The target was the putative HTH-type transcriptional regulator YusO from Streptomyces.

Target sequence: MPERGVPAGTGDDVDAVTRAVLTASRLLVEVSARSLGAVEDRVTQPQFRMLVVLSTRGDTTLVALAELLHVAPSTAMRMVDRLIAAGLAVRRTNPANRRETLLRLTDEGRRIVADVTARRRAEIAGIVGRLAPEERVALVGALTAFNEAGGEPPAPDDPEGPGPPAEDEDAQRERPGR

Starting minibinder sequence: MFSKFGITEEEYKKYKKEFDEYMEELKKYPAGSIERNSALYEAMDAGEKASKELQYEVFYYLENQ

Folding the sequences together gives this model.
Amino acid sequence: MPERGVPAGTGDDVDAVTRAVLTASRLLVEVSARSLGAVEDRVTQPQFRMLVVLSTRGDTTLVALAELLHVAPSTAMRMVDRLIAAGLAVRRTNPANRRETLLRLTDEGRRIVADVTARRRAEIAGIVGRLAPEERVALVGALTAFNEAGGEPPAPDDPEGPGPPAEDEDAQRERPGR
Amino acid sequence: MFSKFGITEEEYKKYKKEFDEYMEELKKYPAGSIERNSALYEAMDAGEKASKELQYEVFYYLENQ
């Protein structure tokens, strides 16, 4: 335990980064809450979490959903029942296994996921758009490393989303003679 | 008194009761357990249906463990 009287050091650096991440997580929670308010609070945060999982996984069993959310099957069932009552999900028997229930979003459930996700993406893009270009590049690297260290799989390339070709981005960044 | 979801006083009392019960259930279990996560999801859902203030109570509990 050398230099305990000095706040600087490896432990201090970890503490500083930890505080920064916690601050960012609160910002992201606020972004999510505002995006849910935009759909007139039709769903709670836990209900929206479940809608996102269903949207990502497609047809899903109740057991698989409970495992993904790390909750008891009875809790997942109650949450699904609330979505069904709101017209956002449906339950059906698995044709390959009649003892098994499959869950999927309705068109309205998919629309809520898309709307909230688009609003969240736009707000985050606005925040990162206020960063300098080198800060954005550094942020991607740092977040990629952080997510890997935490066991989060890398995001797949966005199907809509490799965005503009690199030459278009270079043209904007290299506005010559200004 | 009523939440932004336009609920009646009886509905508020119902969700408040559910919230209180799930908060007590949540306190019985360690962080990361299935039982605590289950109670947490239920408490958040009931609290948000009742009022945002109850949602913040869940945050305060988790931050002070």

All structures and effects on binding were computed rather than measured, reflecting how a structure prediction model judged each interface.

The first candidate combined I34G, Y41K, E42D and D45E in the binder's second helix. I34 had rested against target H70, V71 and A72, and Y41 against target P46, L69, V71 and M79. E42 had paired with target R78 and R82, while D45 also paired with R82 and hydrogen-bonded to target T44 and Q47. The candidate was predicted to bind far worse and could not be placed reliably. Losing hydrophobic surface while changing the reach of both acids may have been responsible.

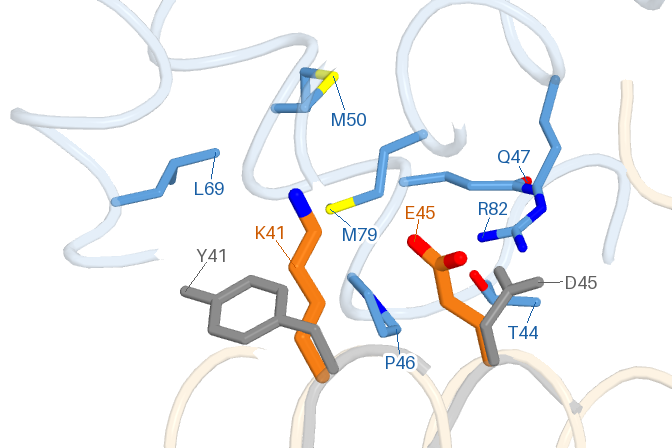
Y41K and D45E overlaid on the earlier pose near target P46, M79 and R82, with old side chains gray, new ones orange and target residues blue. These views use one predicted model apiece and draw its polar contacts as dashes; a bond that most other predictions lack is treated as absent in the text.

F5Y added a hydroxyl to a binder loop residue that lay against target D41. The mutation was predicted to be tolerated, without any gain, and was not kept. Y5 made no consistent target contact, suggesting that the original contact contributed little at this stage.

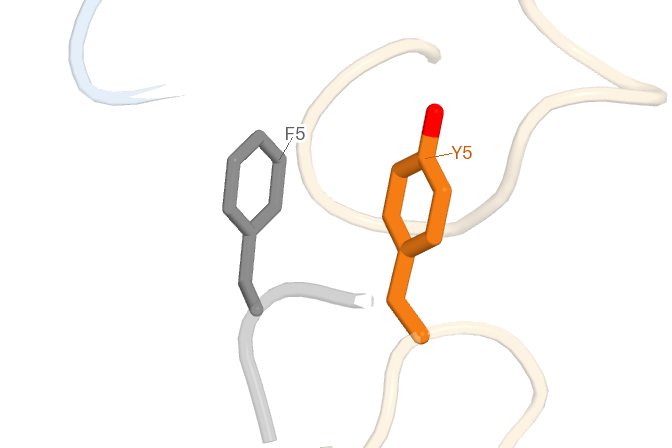
F5Y, with the old binder overlaid on the new pose and no target residue close enough to draw.

Next, F5L changed the same loop residue, and E48A removed a second-helix glutamate that touched target T44 and Q45 and hydrogen-bonded to the Q45 backbone. The pair scored below the baseline, with an uncertain binding mode. The missing hydrogen bond was a plausible cause, although the leucine may have contributed.

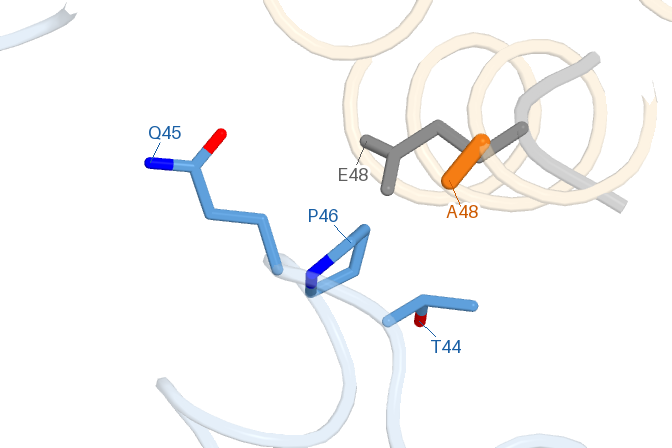
E48A beside target T44, Q45 and P46.

S38Q, E42D, D45E and K49D reworked the second helix's polar residues, including both arginine-binding acids. S38 had hydrogen-bonded to the backbone of target A72 and touched T75, while binder K49 sat near the like charge of target R82. By the model, this candidate was far less likely to bind, and no dependable pose emerged. Any relief of charge repulsion was apparently outweighed, perhaps by altered hydrogen-bond and salt-bridge geometry.

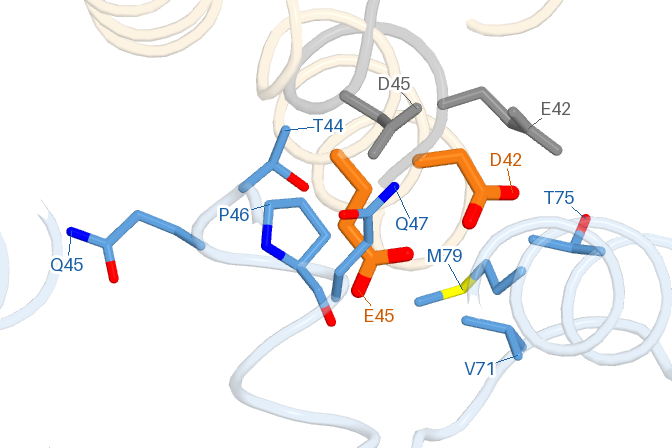
D45E and E42D overlaid on the earlier pose near target T44, Q47 and T75.

S38N alone then replaced the serine beside target A72 and T75. It was predicted to impair binding, so the starting design remained the baseline. The placement was too uncertain to interpret, but asparagine may have been too large for a site so near the target backbone.

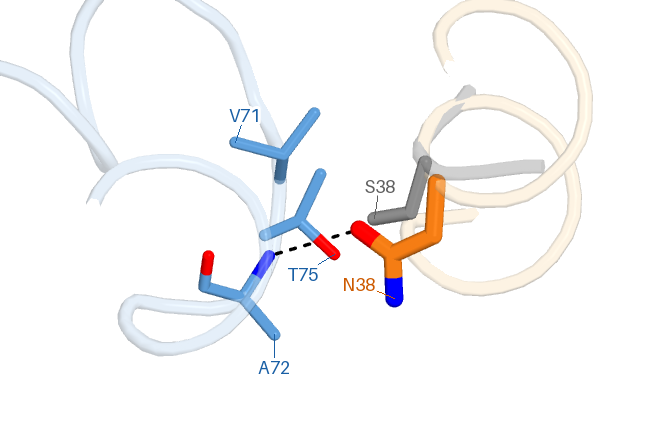
S38N beside target V71, A72 and T75.

Y41L changed the binder tyrosine lying on target P46, L69, V71 and M79, and Y60D changed a third-helix residue with no regular partner. This candidate was predicted to bind better and became the baseline. L41 touched target P46, T75 and M79, binder D45 gained contact with M79, and D60 remained unengaged. A compact hydrophobic side chain may have seated the helix better on this nonpolar patch, although the two mutations were not separated.

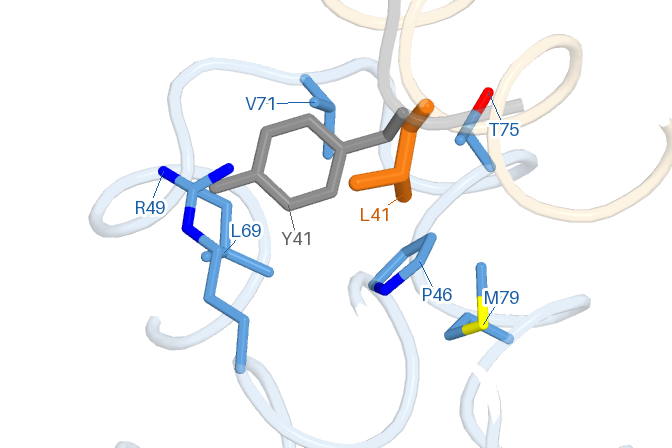
Y41L among target P46, V71, T75 and M79.

The following candidate restored the tyrosine with L41Y and added I34K, D45E and E48A. Binder I34 had covered target V71 and A72, D45 had engaged target T44, Q47, M79 and R82, and E48 had held the target's Q45 backbone. It scored far below the baseline and lacked a credible pose. The damage may have been cumulative, since contacts all along the helix were altered.

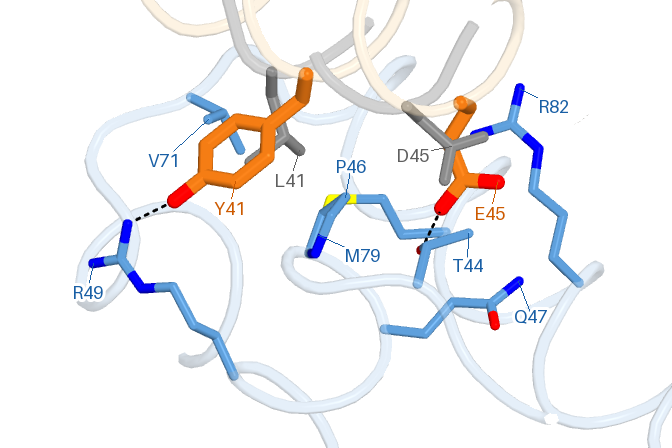
D45E and L41Y near target P46, Q47, M79 and R82.

K4R, N37F, D45W and E48Q came together. Binder K4 had only grazed target E40 and D41, whereas N37 hydrogen-bonded to the target's H70 backbone, and D45 and E48 made their polar contacts around target T44. The set was predicted to be severely damaging, leaving the binding mode unresolved. Phenylalanine and tryptophan could hardly reproduce the bonds of an amide and a carboxylate, which offered one likely explanation.

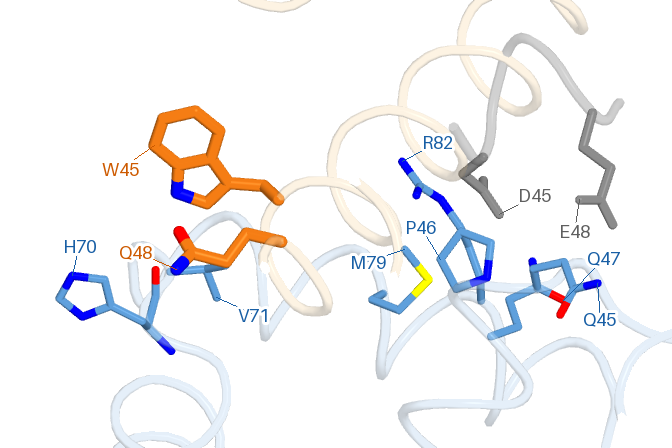
D45W and E48Q overlaid on the earlier pose near target Q45, Q47 and R82.

K4R, at the loose contact with target D41, was then paired with E48K, which reversed the charge beside target T44 and Q45. The model rated binding far less likely and gave no trustworthy placement. Lysine cannot accept a hydrogen bond as glutamate does, making E48K the likelier cause, though it was not tested alone.

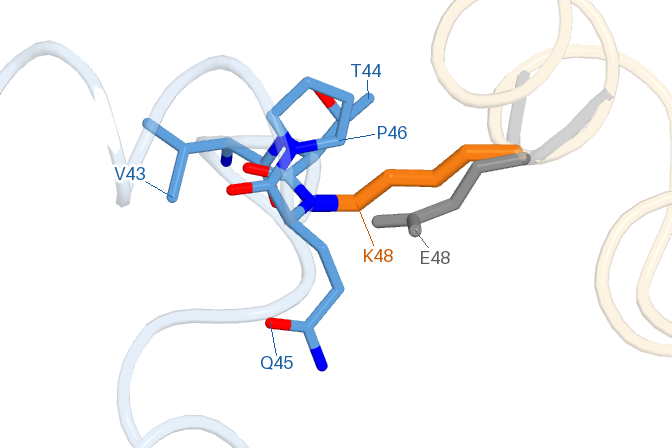
E48K overlaid on the earlier pose beside target T44 and Q45.

Another candidate carried K4T, I34Q, N37Q and Q55Y. K4 lay near target D41, I34 and N37 met the target's H70 to A72 loop, and Q55 in the third helix just brushed target Q45. It scored about level with the baseline and was not adopted. Both glutamines lay against that loop, T4 skimmed target D41, and Y55 packed and hydrogen-bonded with target Q45, while binder L41 lost target T75. Either these positions were permissive or gains and losses cancelled.

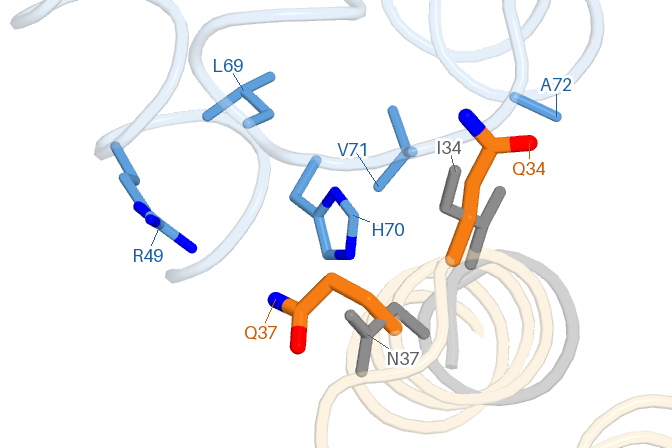
I34Q and N37Q beside target H70, V71 and A72.

Q55F by itself replaced the glutamine that brushed target Q45. It was predicted to improve binding and was carried forward. F55 packed against target V29 and Q45, probably giving the valine a hydrophobic partner that glutamine could not provide. Salt bridges also appeared from binder K4 to target D41 and from binder D60 to target R26, while binder M44 lost its packing on target P46, suggesting some reseating of the binder.

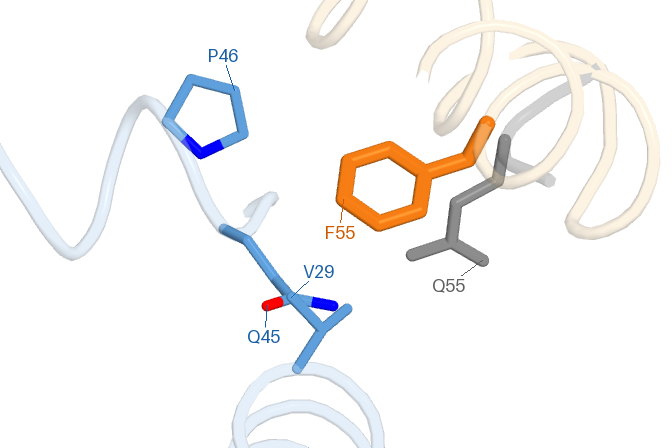
Q55F near target V29 and Q45, with the old binder overlaid on the new pose.

D60V exchanged the aspartate now paired with target R26 for a small hydrophobic residue. This candidate was predicted to bind worse and was dropped. V60 found no lasting contact, which supported a useful role for the salt bridge.

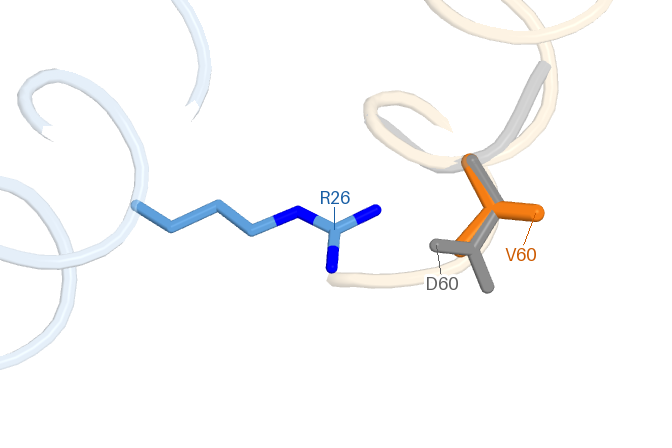
D60V near target R26.

Y29H, R36G, K49M and E57K followed. Of these binder residues, only K49 had consistently met the target, touching T44 near the positive charge of R82. The combination was predicted to be advantageous and became the baseline. M49 kept the contact with target T44, and the other three remained unengaged. Removing repulsion from target R82 was the most visible explanation, though indirect effects of the other mutations could not be excluded.

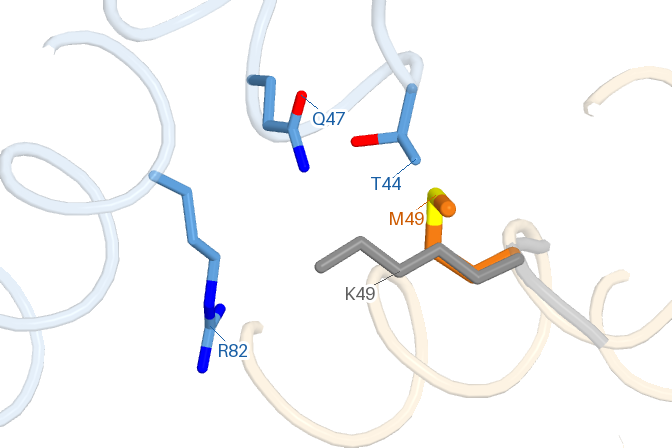
K49M beside target T44, Q47 and R82.

K4R was then tried alone, on a lysine that now formed a salt bridge with target D41. Predicted binding was essentially unchanged, and the lysine stayed. R4 preserved the bridge and added a hydrogen bond to the target's V43 backbone, without evident benefit. This tolerance suggested that the earlier losses involving K4R came from its companions.

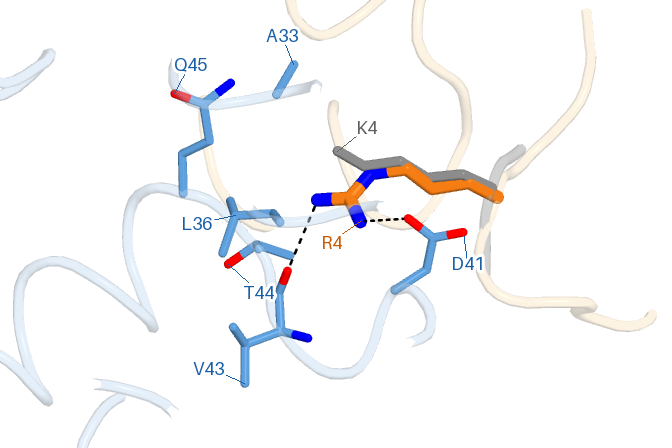
K4R beside target D41 and V43.

D45K reversed the charge of the binder residue that hydrogen-bonded to target T44 and Q47, touched P46 and M79, and paired with R82. It scored far below the baseline, and the model could not settle on a pose. Lysine presumably broke this polar network and brought a positive charge up to the arginine.

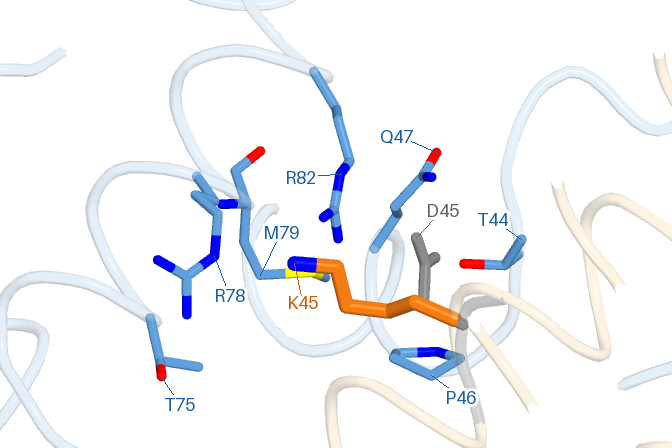
D45K overlaid on the earlier pose near target T44, Q47 and R82.

F5L, E42D, D45E and M49K altered the phenylalanine now lying on target D41, V43 and T44, both acids paired with target R82, and the methionine on T44. Together they were predicted to impair binding greatly. L5 disengaged, and binder K4 lost target D41. D42 reached only target R78, E45 kept target Q47 and R82 but lost T44, and binder K49 again faced R82. Several weakened contacts probably added up.

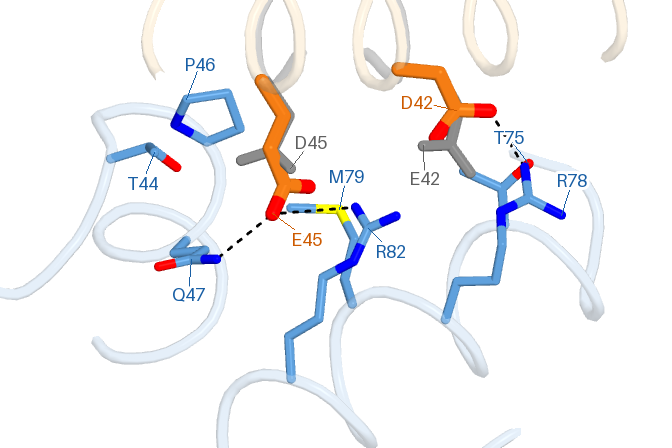
D45E and E42D near target T44, Q47, R78 and R82.

K4R, L41E, M44F and D60W were also combined. Binder K4 and D60 had paired with target D41 and R26, respectively, L41 had covered target P46 and M79, and M44 had scarcely reached P46. The candidate was predicted to bind far worse, with no reliable placement, and was not kept. A charge on the hydrophobic patch and loss of the acid facing target R26 were both plausible causes.

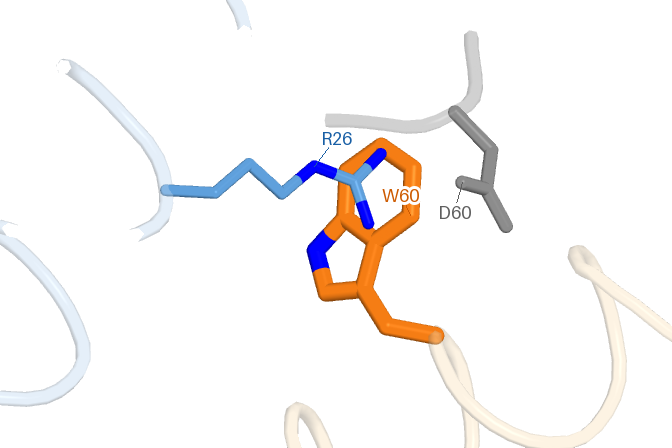
D60W overlaid on the earlier pose near target R26.

The best design therefore carried Y29H, R36G, Y41L, K49M, Q55F, E57K and Y60D. It was predicted to bind far better than the start, with a confidently modelled interface.

Final sequence: MFSKFGITEEEYKKYKKEFDEYMEELKKHPAGSIEGNSALLEAMDAGEMASKELFYKVFDYLENQ

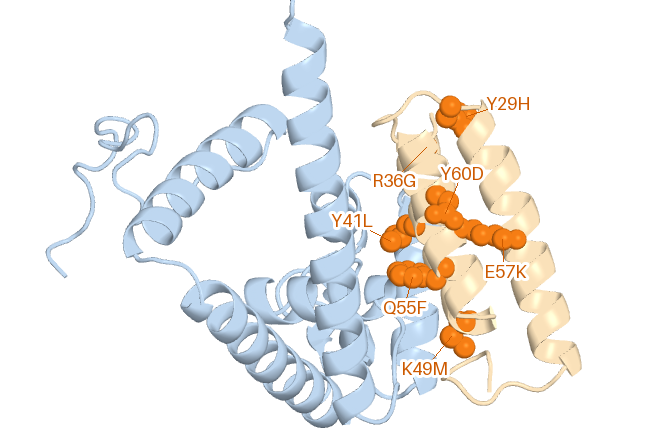
The final complex, with the target pale blue, the binder pale orange and side chains that differ from the start as orange spheres.

The predictions favored an acidic second helix, with binder D45 engaging target T44, Q47 and R82, and binder E42 spanning target R78 and R82. Around these they favored leucine at binder position 41 over target P46 and M79, a small serine at 38 against the target's A72 backbone, glutamate at 48 by the target's Q45 backbone, and uncharged methionine at 49. The third helix did best with phenylalanine at 55, joining binder Y56 and F59 on target V29, and aspartate at 60, joining binder E63 on target R26. Binder position 4 accepted lysine or arginine opposite target D41, and positions 34 and 37 accepted glutamine in one combination.

The clearest things to avoid, by the model, were a positive charge at binder position 45, asparagine at 38 and loss of the acid at 60. Charged residues at 41, replacement of E48, and changes in acid length at 42 and 45 also accompanied worse predicted binding, but only alongside other mutations, so their individual costs remained uncertain.